User: The target is a STAS/SEC14 domain-containing protein from Hymenobacter. Its site combines helices, strands and loops, and I have a 73-residue minibinder for it.

Target: MPFSALRIYFDNPAGRVLEHPDGYVVILYHPGARVLFELQAFLQHTGQLLHRRGWHKLLSDHRAMTPFSAEERAWILDYWLTRQTEGGTAIVGAGVYPPAHLAQLPAAHLDQPAHLPGITYRFFATPEAAAAWLAQYA

Starting binder: MLKFFVIKEGGITLYYLEISKNGKLVATITAETLDDIKKKLRKFLDKNEDIQQELDPFLPAIAFSKVEVVERR

Modelled complex:
């Protein structure tokens, strides 16, 4: 199913949060520079949708994303630490990236999922491969 | 790699962070407040750019990773 056919949950200059009928969240980063609070709102709405639906799967499309600034990196870590009161089960995440970005990763990250606290995460070159992988999980 | 724990015991809250590089534990950071653990982590990463670089590809995933809460009585 193309992303253009999915229901929009949230959209701002930083990104778009979409509902997939197979029971997972899809997020798309918009191109260009970001205002920090818009990135914050985009990521917070992503987490909100996962929680509201009781969904445990995420497809994240980074192909148009400007790399995170130092300020954005710091906020993401602060946000993670602040989320101590948010409940939920483990998340399975599939990230879609430009081929040039994937070529710079260690080969182990491309061949196997990474297991982070509360998330199993894998890198893909296409949304179709990411969706096929997510379909292997309940 | 980062693991974050909130330990609640006898009405006291302790924030506890394990920091690993290449699967090996390299540091632990503790604090009694959320603000202090945030400040300590930022200082640690400022001094340890290699660990920050190891985390960078996973930042989109870290935003949605869980915090472990341990309650003891």
């Amino acid at each position: 199913m193309p992303f253009s056919a999915l229901r929009i949950y949230f959209d701002n200059p930083a990104g778009r949060v979409l509902e997939h009928p197979d029971g997972y969240v899809v997020i798309l980063y918009h191109p260009g520079a970001r205002v920090l609070f818009e990135l914050q709102a985009f990521l917070q709405h992503t987490g909100q949708l996962l929680h509201r639906r009781g969904w445990h799967k995420l497809l994240s499309d980074h192909r148009a994303m400007t790399p995170f600034s130092a300020e954005e990196r710091a906020w993401i870590l602060d946000y993670w630490l602040t989320r101590q009161t948010e409940g939920g089960t483990a998340i399975v995440g599939a990230g879609v990236y430009p081929p040039a970005h994937l070529a710079q990763l260690p080969a182990a990250h491309l061949d196997q999922p990474a297991h982070l606290p509360g998330i199993t995460y894998r890198f893909f070159a296409t949304p179709e491969a990411a969706a096929a992988w997510l379909a292997q999980y309940a | 790699m980062l693991k974050f724990f909130v330990i609640k015991e006898g009405g006291i809250t302790l924030y506890y962070l394990e920091i690993s590089k290449n699967g090996k534990l390299v540091a632990t950071i503790t604090a009694e407040t959320l603000d202090d653990i945030k400040k300590k982590l930022r200082k640690f990463l400022d001094k340890n750019e290699d660990i920050q670089q190891e985390l960078d590809p996973f930042l989109p995933a870290i935003a949605f990773s869980k915090v472990e809460v341990v309650e003891r009585r």

How do they meet?

Advisor: All structures and binding changes here are computed predictions, not experimental observations. The binder's second helix sets F58, L59, A61 and F64 against largely nonpolar target surfaces. Its strands cover target W80 and L81, while its first helix reaches target D78 and T82. Each variant builds on the best design so far and is compared with it.

User: What does L59R/F64H do?

Advisor: Predicted affinity decreases sharply. Binder L59 originally lies against target F68, R73, I76 and L77, and binder F64 against target L43, T46, G47 and L58. The variant cannot be placed reliably, so its contacts are unknown. Charged or polar groups probably suit these greasy surfaces poorly.

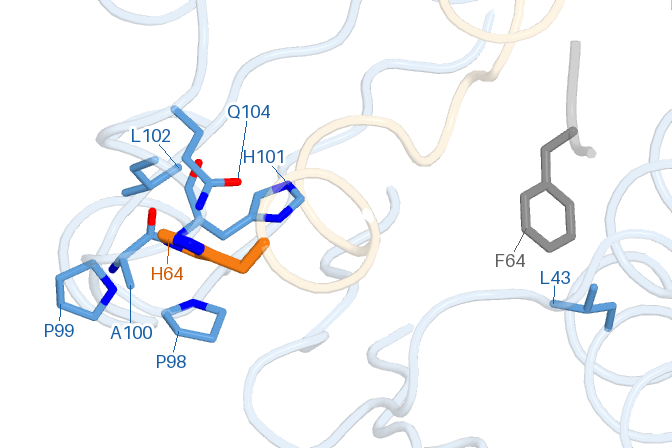
F64H overlaid on the earlier pose, with the old side chain gray, the new one orange, and target residues including L43, H101 and L102 blue. The close-ups each come from a single predicted structure, whose polar contacts are dashed; the description keeps to bonds found in a majority of the models.

User: And R42E/A61L/F64L?

Advisor: There is a large decrease in predicted affinity. Binder position 42 loses its salt bridge to target D78. Binder L61 meets target G93 and A94 instead of I119 and Y121, while binder L64 retains target T46 and L58. Charge reversal or added bulk at 61 could be responsible, but neither is isolated.

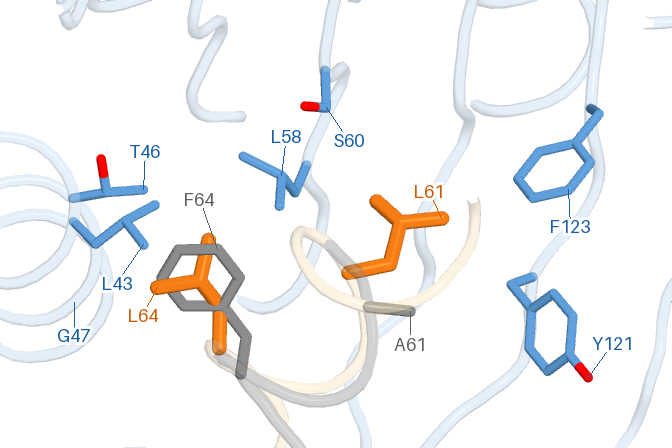
F64L and A61L with target T46, L58, Y121 and F123.

User: What about F4L/I62L?

Advisor: Predicted affinity is about the same. Binder position 4 loses its hold on target W80 and L81, while position 62 stays against that tryptophan. Binder I37 picks up target L81, possibly compensating.

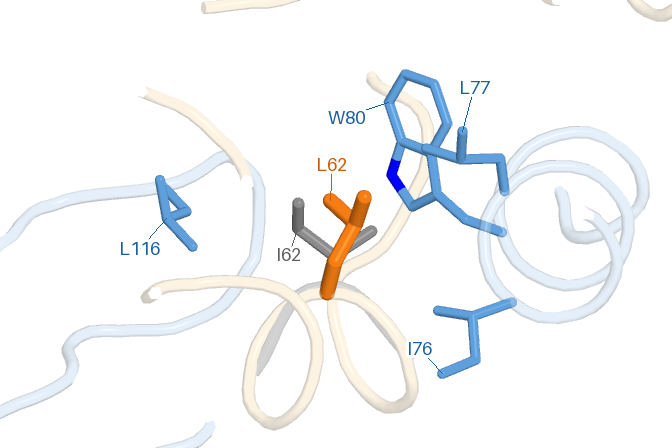
I62L with target I76, L77, W80 and L116.

User: How does K38N fare?

Advisor: This single substitution greatly decreases predicted affinity. The binder's lysine lies along target D78 and L81 and hydrogen-bonds to T82. Asparagine hydrogen-bonds to target D78 but loses the other two, suggesting that lysine's reach matters.

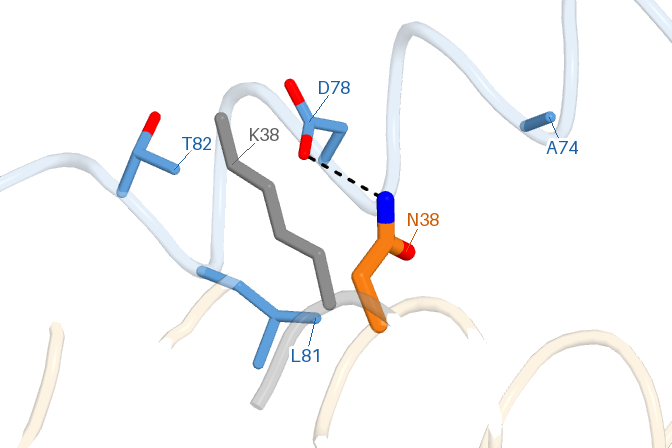
K38N with target D78, L81 and T82.

User: What happens with I62V?

Advisor: Predicted affinity hardly changes. The smaller valine still touches target W80, so isoleucine's extra carbon seems dispensable.

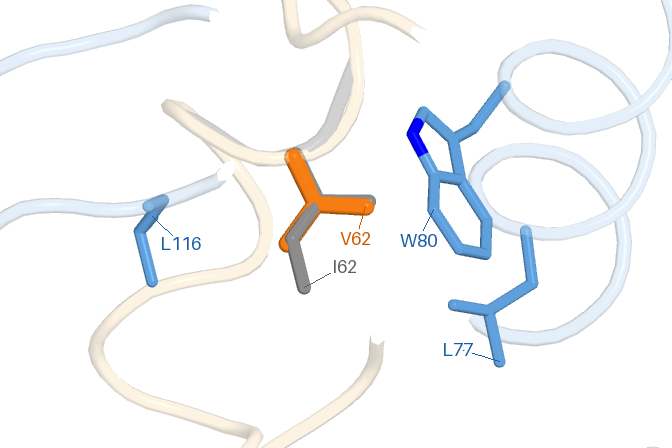
I62V with target L77, W80 and L116.

User: And K38R/R42Q?

Advisor: Predicted affinity decreases steeply. Binder R38 forms a salt bridge with target D78 but gives up L81 and T82. Binder Q42 loses the original bridge and only grazes target A74. A relocated charge pair apparently cannot replace the earlier arrangement.

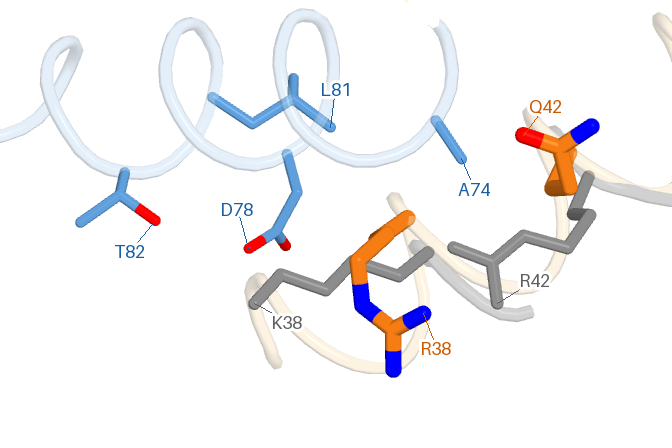
K38R and R42Q with target A74, D78, L81 and T82.

User: What does F58Y/I62V/A63L give?

Advisor: It decreases predicted affinity. Binder Y58 gains a hydrogen bond to target H109 and trades target L116 for Y121. Binder V62 stays on target W80, while binder L63 extends to target L43, I76 and Y79. Since I62V alone is neutral, the cost probably involves the new hydroxyl or the bulk at 63.

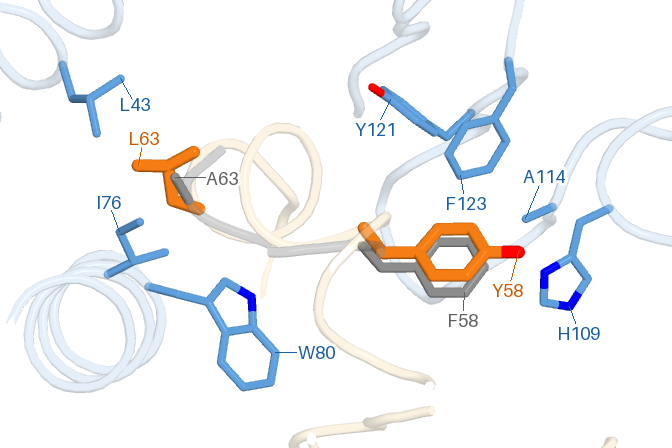
F58Y and A63L with target L43, I76, H109 and Y121.

User: How about K66N?

Advisor: Predicted affinity increases, making this the best design so far. Asparagine preserves the contact with target G88 and the backbone hydrogen bond with P117. It leaves target G118 but adds hydrogen bonds to R83 and the T89 backbone. A short, neutral amide plausibly suits this arginine-bearing loop better than lysine does.

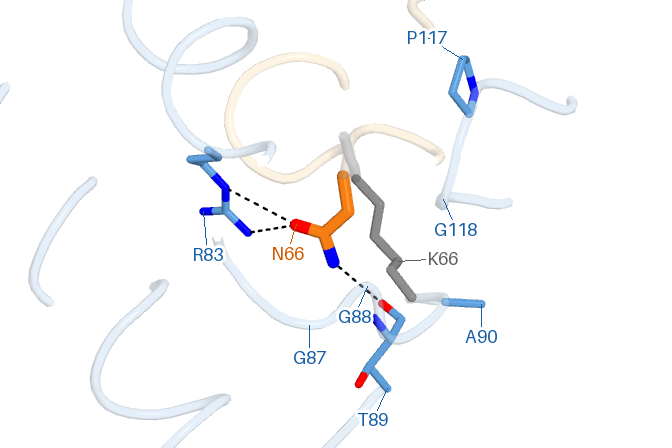
K66N with target R83, G88, T89 and P117.

User: With K66N carried forward, what does Q52M do?

Advisor: It leaves predicted affinity essentially unchanged. Glutamine rests against target R73, whereas methionine only brushes it, and binder D56 loses its salt bridge to that arginine. These contacts may contribute little overall.

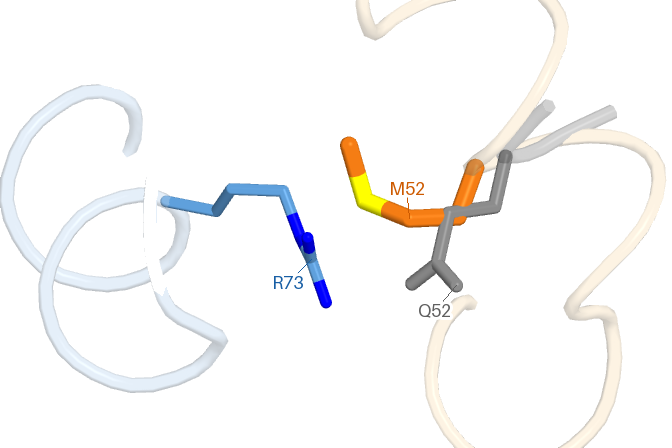
Q52M with target R73.

User: And I62L by itself?

Advisor: Predicted affinity holds steady. Leucine keeps target W80 and adds a backbone hydrogen bond to target R83, while binder N66 loses its bond to target T89. The substitution is not carried forward from this variant.

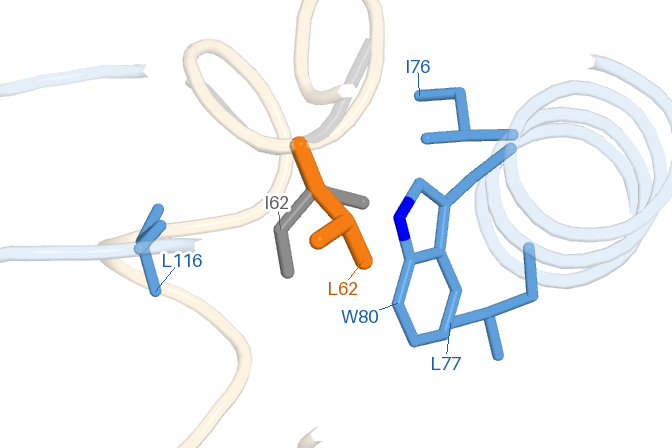
I62L beside target I76, L77, W80 and L116.

User: What about P57F/F64L/N66R?

Advisor: There is no clear change in predicted affinity. Binder F57 keeps target L105 and exchanges F123 for H101 and Q104. Binder L64 keeps target T46 and L58 but loses I27 and L43. Binder R66 swaps asparagine's hydrogen bonds for one to the target G47 backbone and sits near the like-charged target R83. The contacts do not readily explain why this balances out.

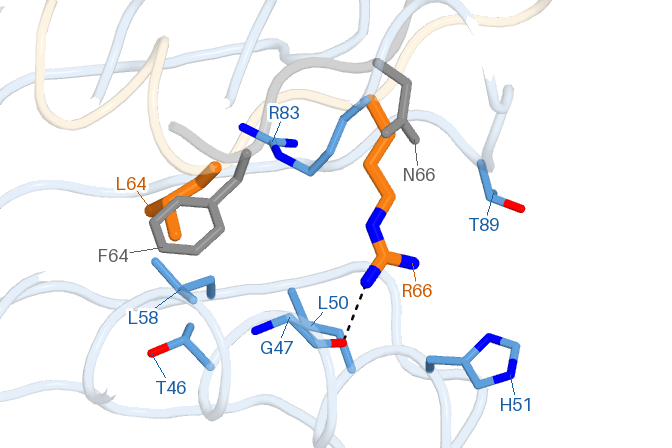
N66R and F64L with target T46, G47, L58 and R83.

User: How does L2Y/L17W/S65V fare?

Advisor: Predicted affinity decreases greatly. Both new aromatics retain target W80, with binder Y2 adding target P117 and binder W17 losing target L81. Binder V65 trades serine's hydrogen bond to the target P117 backbone for contacts with target R83, G118 and I119. Binder K38 also loses its bond to target T82, so the added bulk may shift the fit.

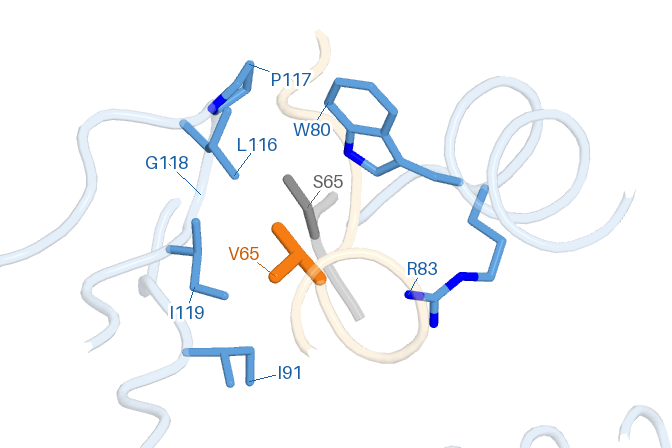
S65V with target R83, P117, G118 and I119.

User: What happens with F4Y/S65A?

Advisor: The pair increases predicted affinity and is carried forward. Binder Y4 keeps a ring against target W80 and L81 and adds a hydrogen bond to the L81 backbone. Binder A65 loses serine's bond to target P117 and only skims its surroundings. Tyrosine's hydroxyl is a plausible contributor, though the two effects cannot be separated.

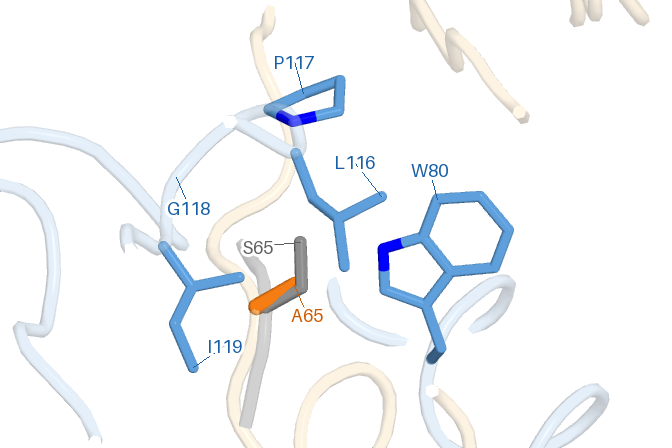
S65A with target W80, P117, G118 and I119.

User: And A63Q?

Advisor: A large decrease in predicted affinity follows. Glutamine reaches target I76 and Y79, but alanine's backbone hydrogen bond to target R83 disappears. This mostly nonpolar spot may accommodate a longer, polar side chain poorly.

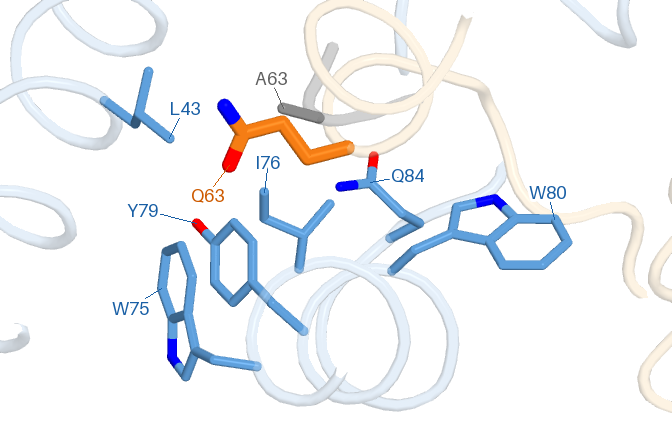
A63Q with target L43, I76, Y79 and W80.

User: What does K3F do?

Advisor: Predicted affinity decreases sharply. Phenylalanine settles against target P117, which lysine scarcely reaches. However, binder M1 loses target L116, and binder L2 and Y4 lose target W80. The new contact seems to come at the expense of the strand's seating.

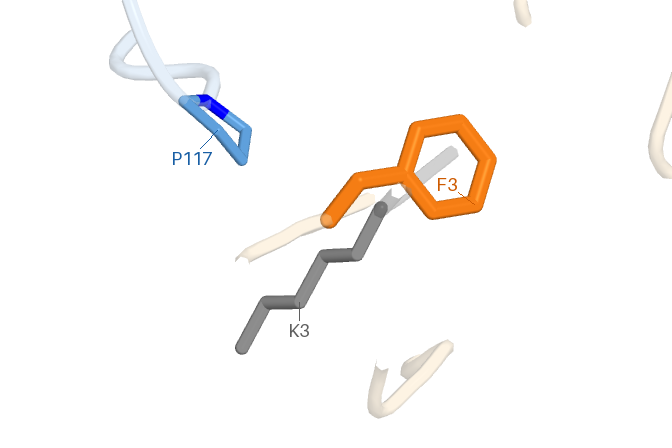
K3F with target P117.

User: How about K43E/I62L/F64I?

Advisor: Predicted affinity increases, and all three substitutions are kept. Binder L62 stays on target W80 and exchanges L77 for L116. Binder I64 keeps target L58, leaves I27, L43 and T46, and gains I119 plus a backbone hydrogen bond to R83. Binder position 43 has no lasting target contact before or after. Since I62L alone is neutral in an earlier design, the gain may come from the other substitutions or the combination.

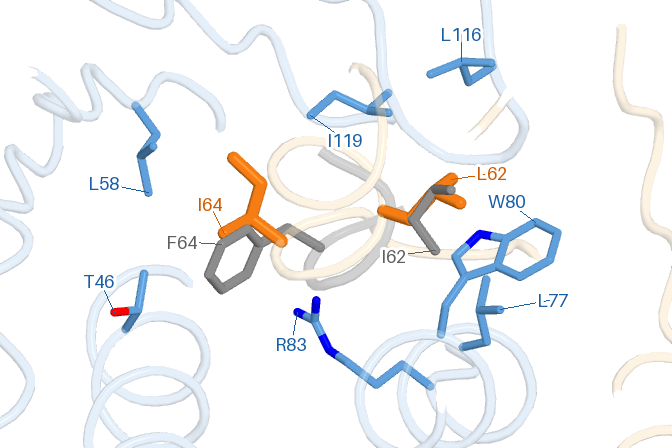
F64I and I62L with target L58, W80, R83, L116 and I119.

User: Which design is best overall?

Advisor: The one carrying F4Y/K43E/I62L/F64I/S65A/K66N. Its predicted affinity is far above that of the starting binder, and its interface is modelled with confidence.

Final binder: MLKYFVIKEGGITLYYLEISKNGKLVATITAETLDDIKKKLREFLDKNEDIQQELDPFLPALAIANVEVVERR

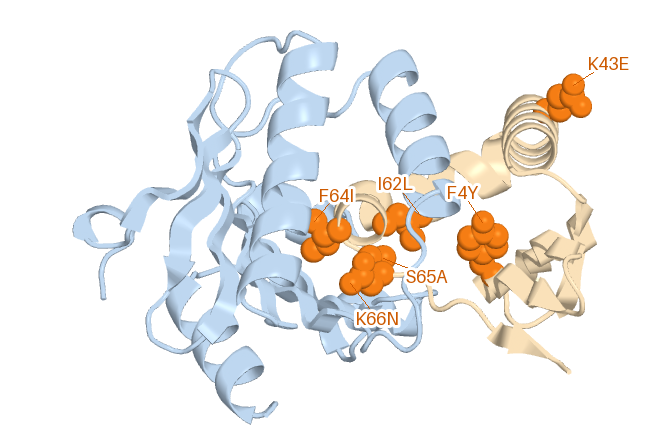
The final complex, with the target pale blue, the binder pale orange and side chains that differ from the start as orange spheres.

User: What does this target want from a binder?

Advisor: The predictions favor a nonpolar second helix, with binder F58 against target L116 and F123, binder L59 against target F68 and L77, and binder I64 against target L58 and I119. Binder position 62 accepts isoleucine, valine or leucine beside target W80, while the best designs keep alanine at 61 and 63.

Around that core, they favor binder L2, Y4 and L17 covering target W80. Polar contacts come from binder K38 reaching target T82, binder R42 pairing with target D78, and the neutral amide of binder N66 bonding to target R83.

They disfavor shortening binder K38 to asparagine, glutamine at 63 and phenylalanine at 3. Less certainly, because the substitutions come in groups, they argue against polar residues at binder 59 and 64, losing the positive charge at 42, and extra bulk at 2, 17, 61 and 65.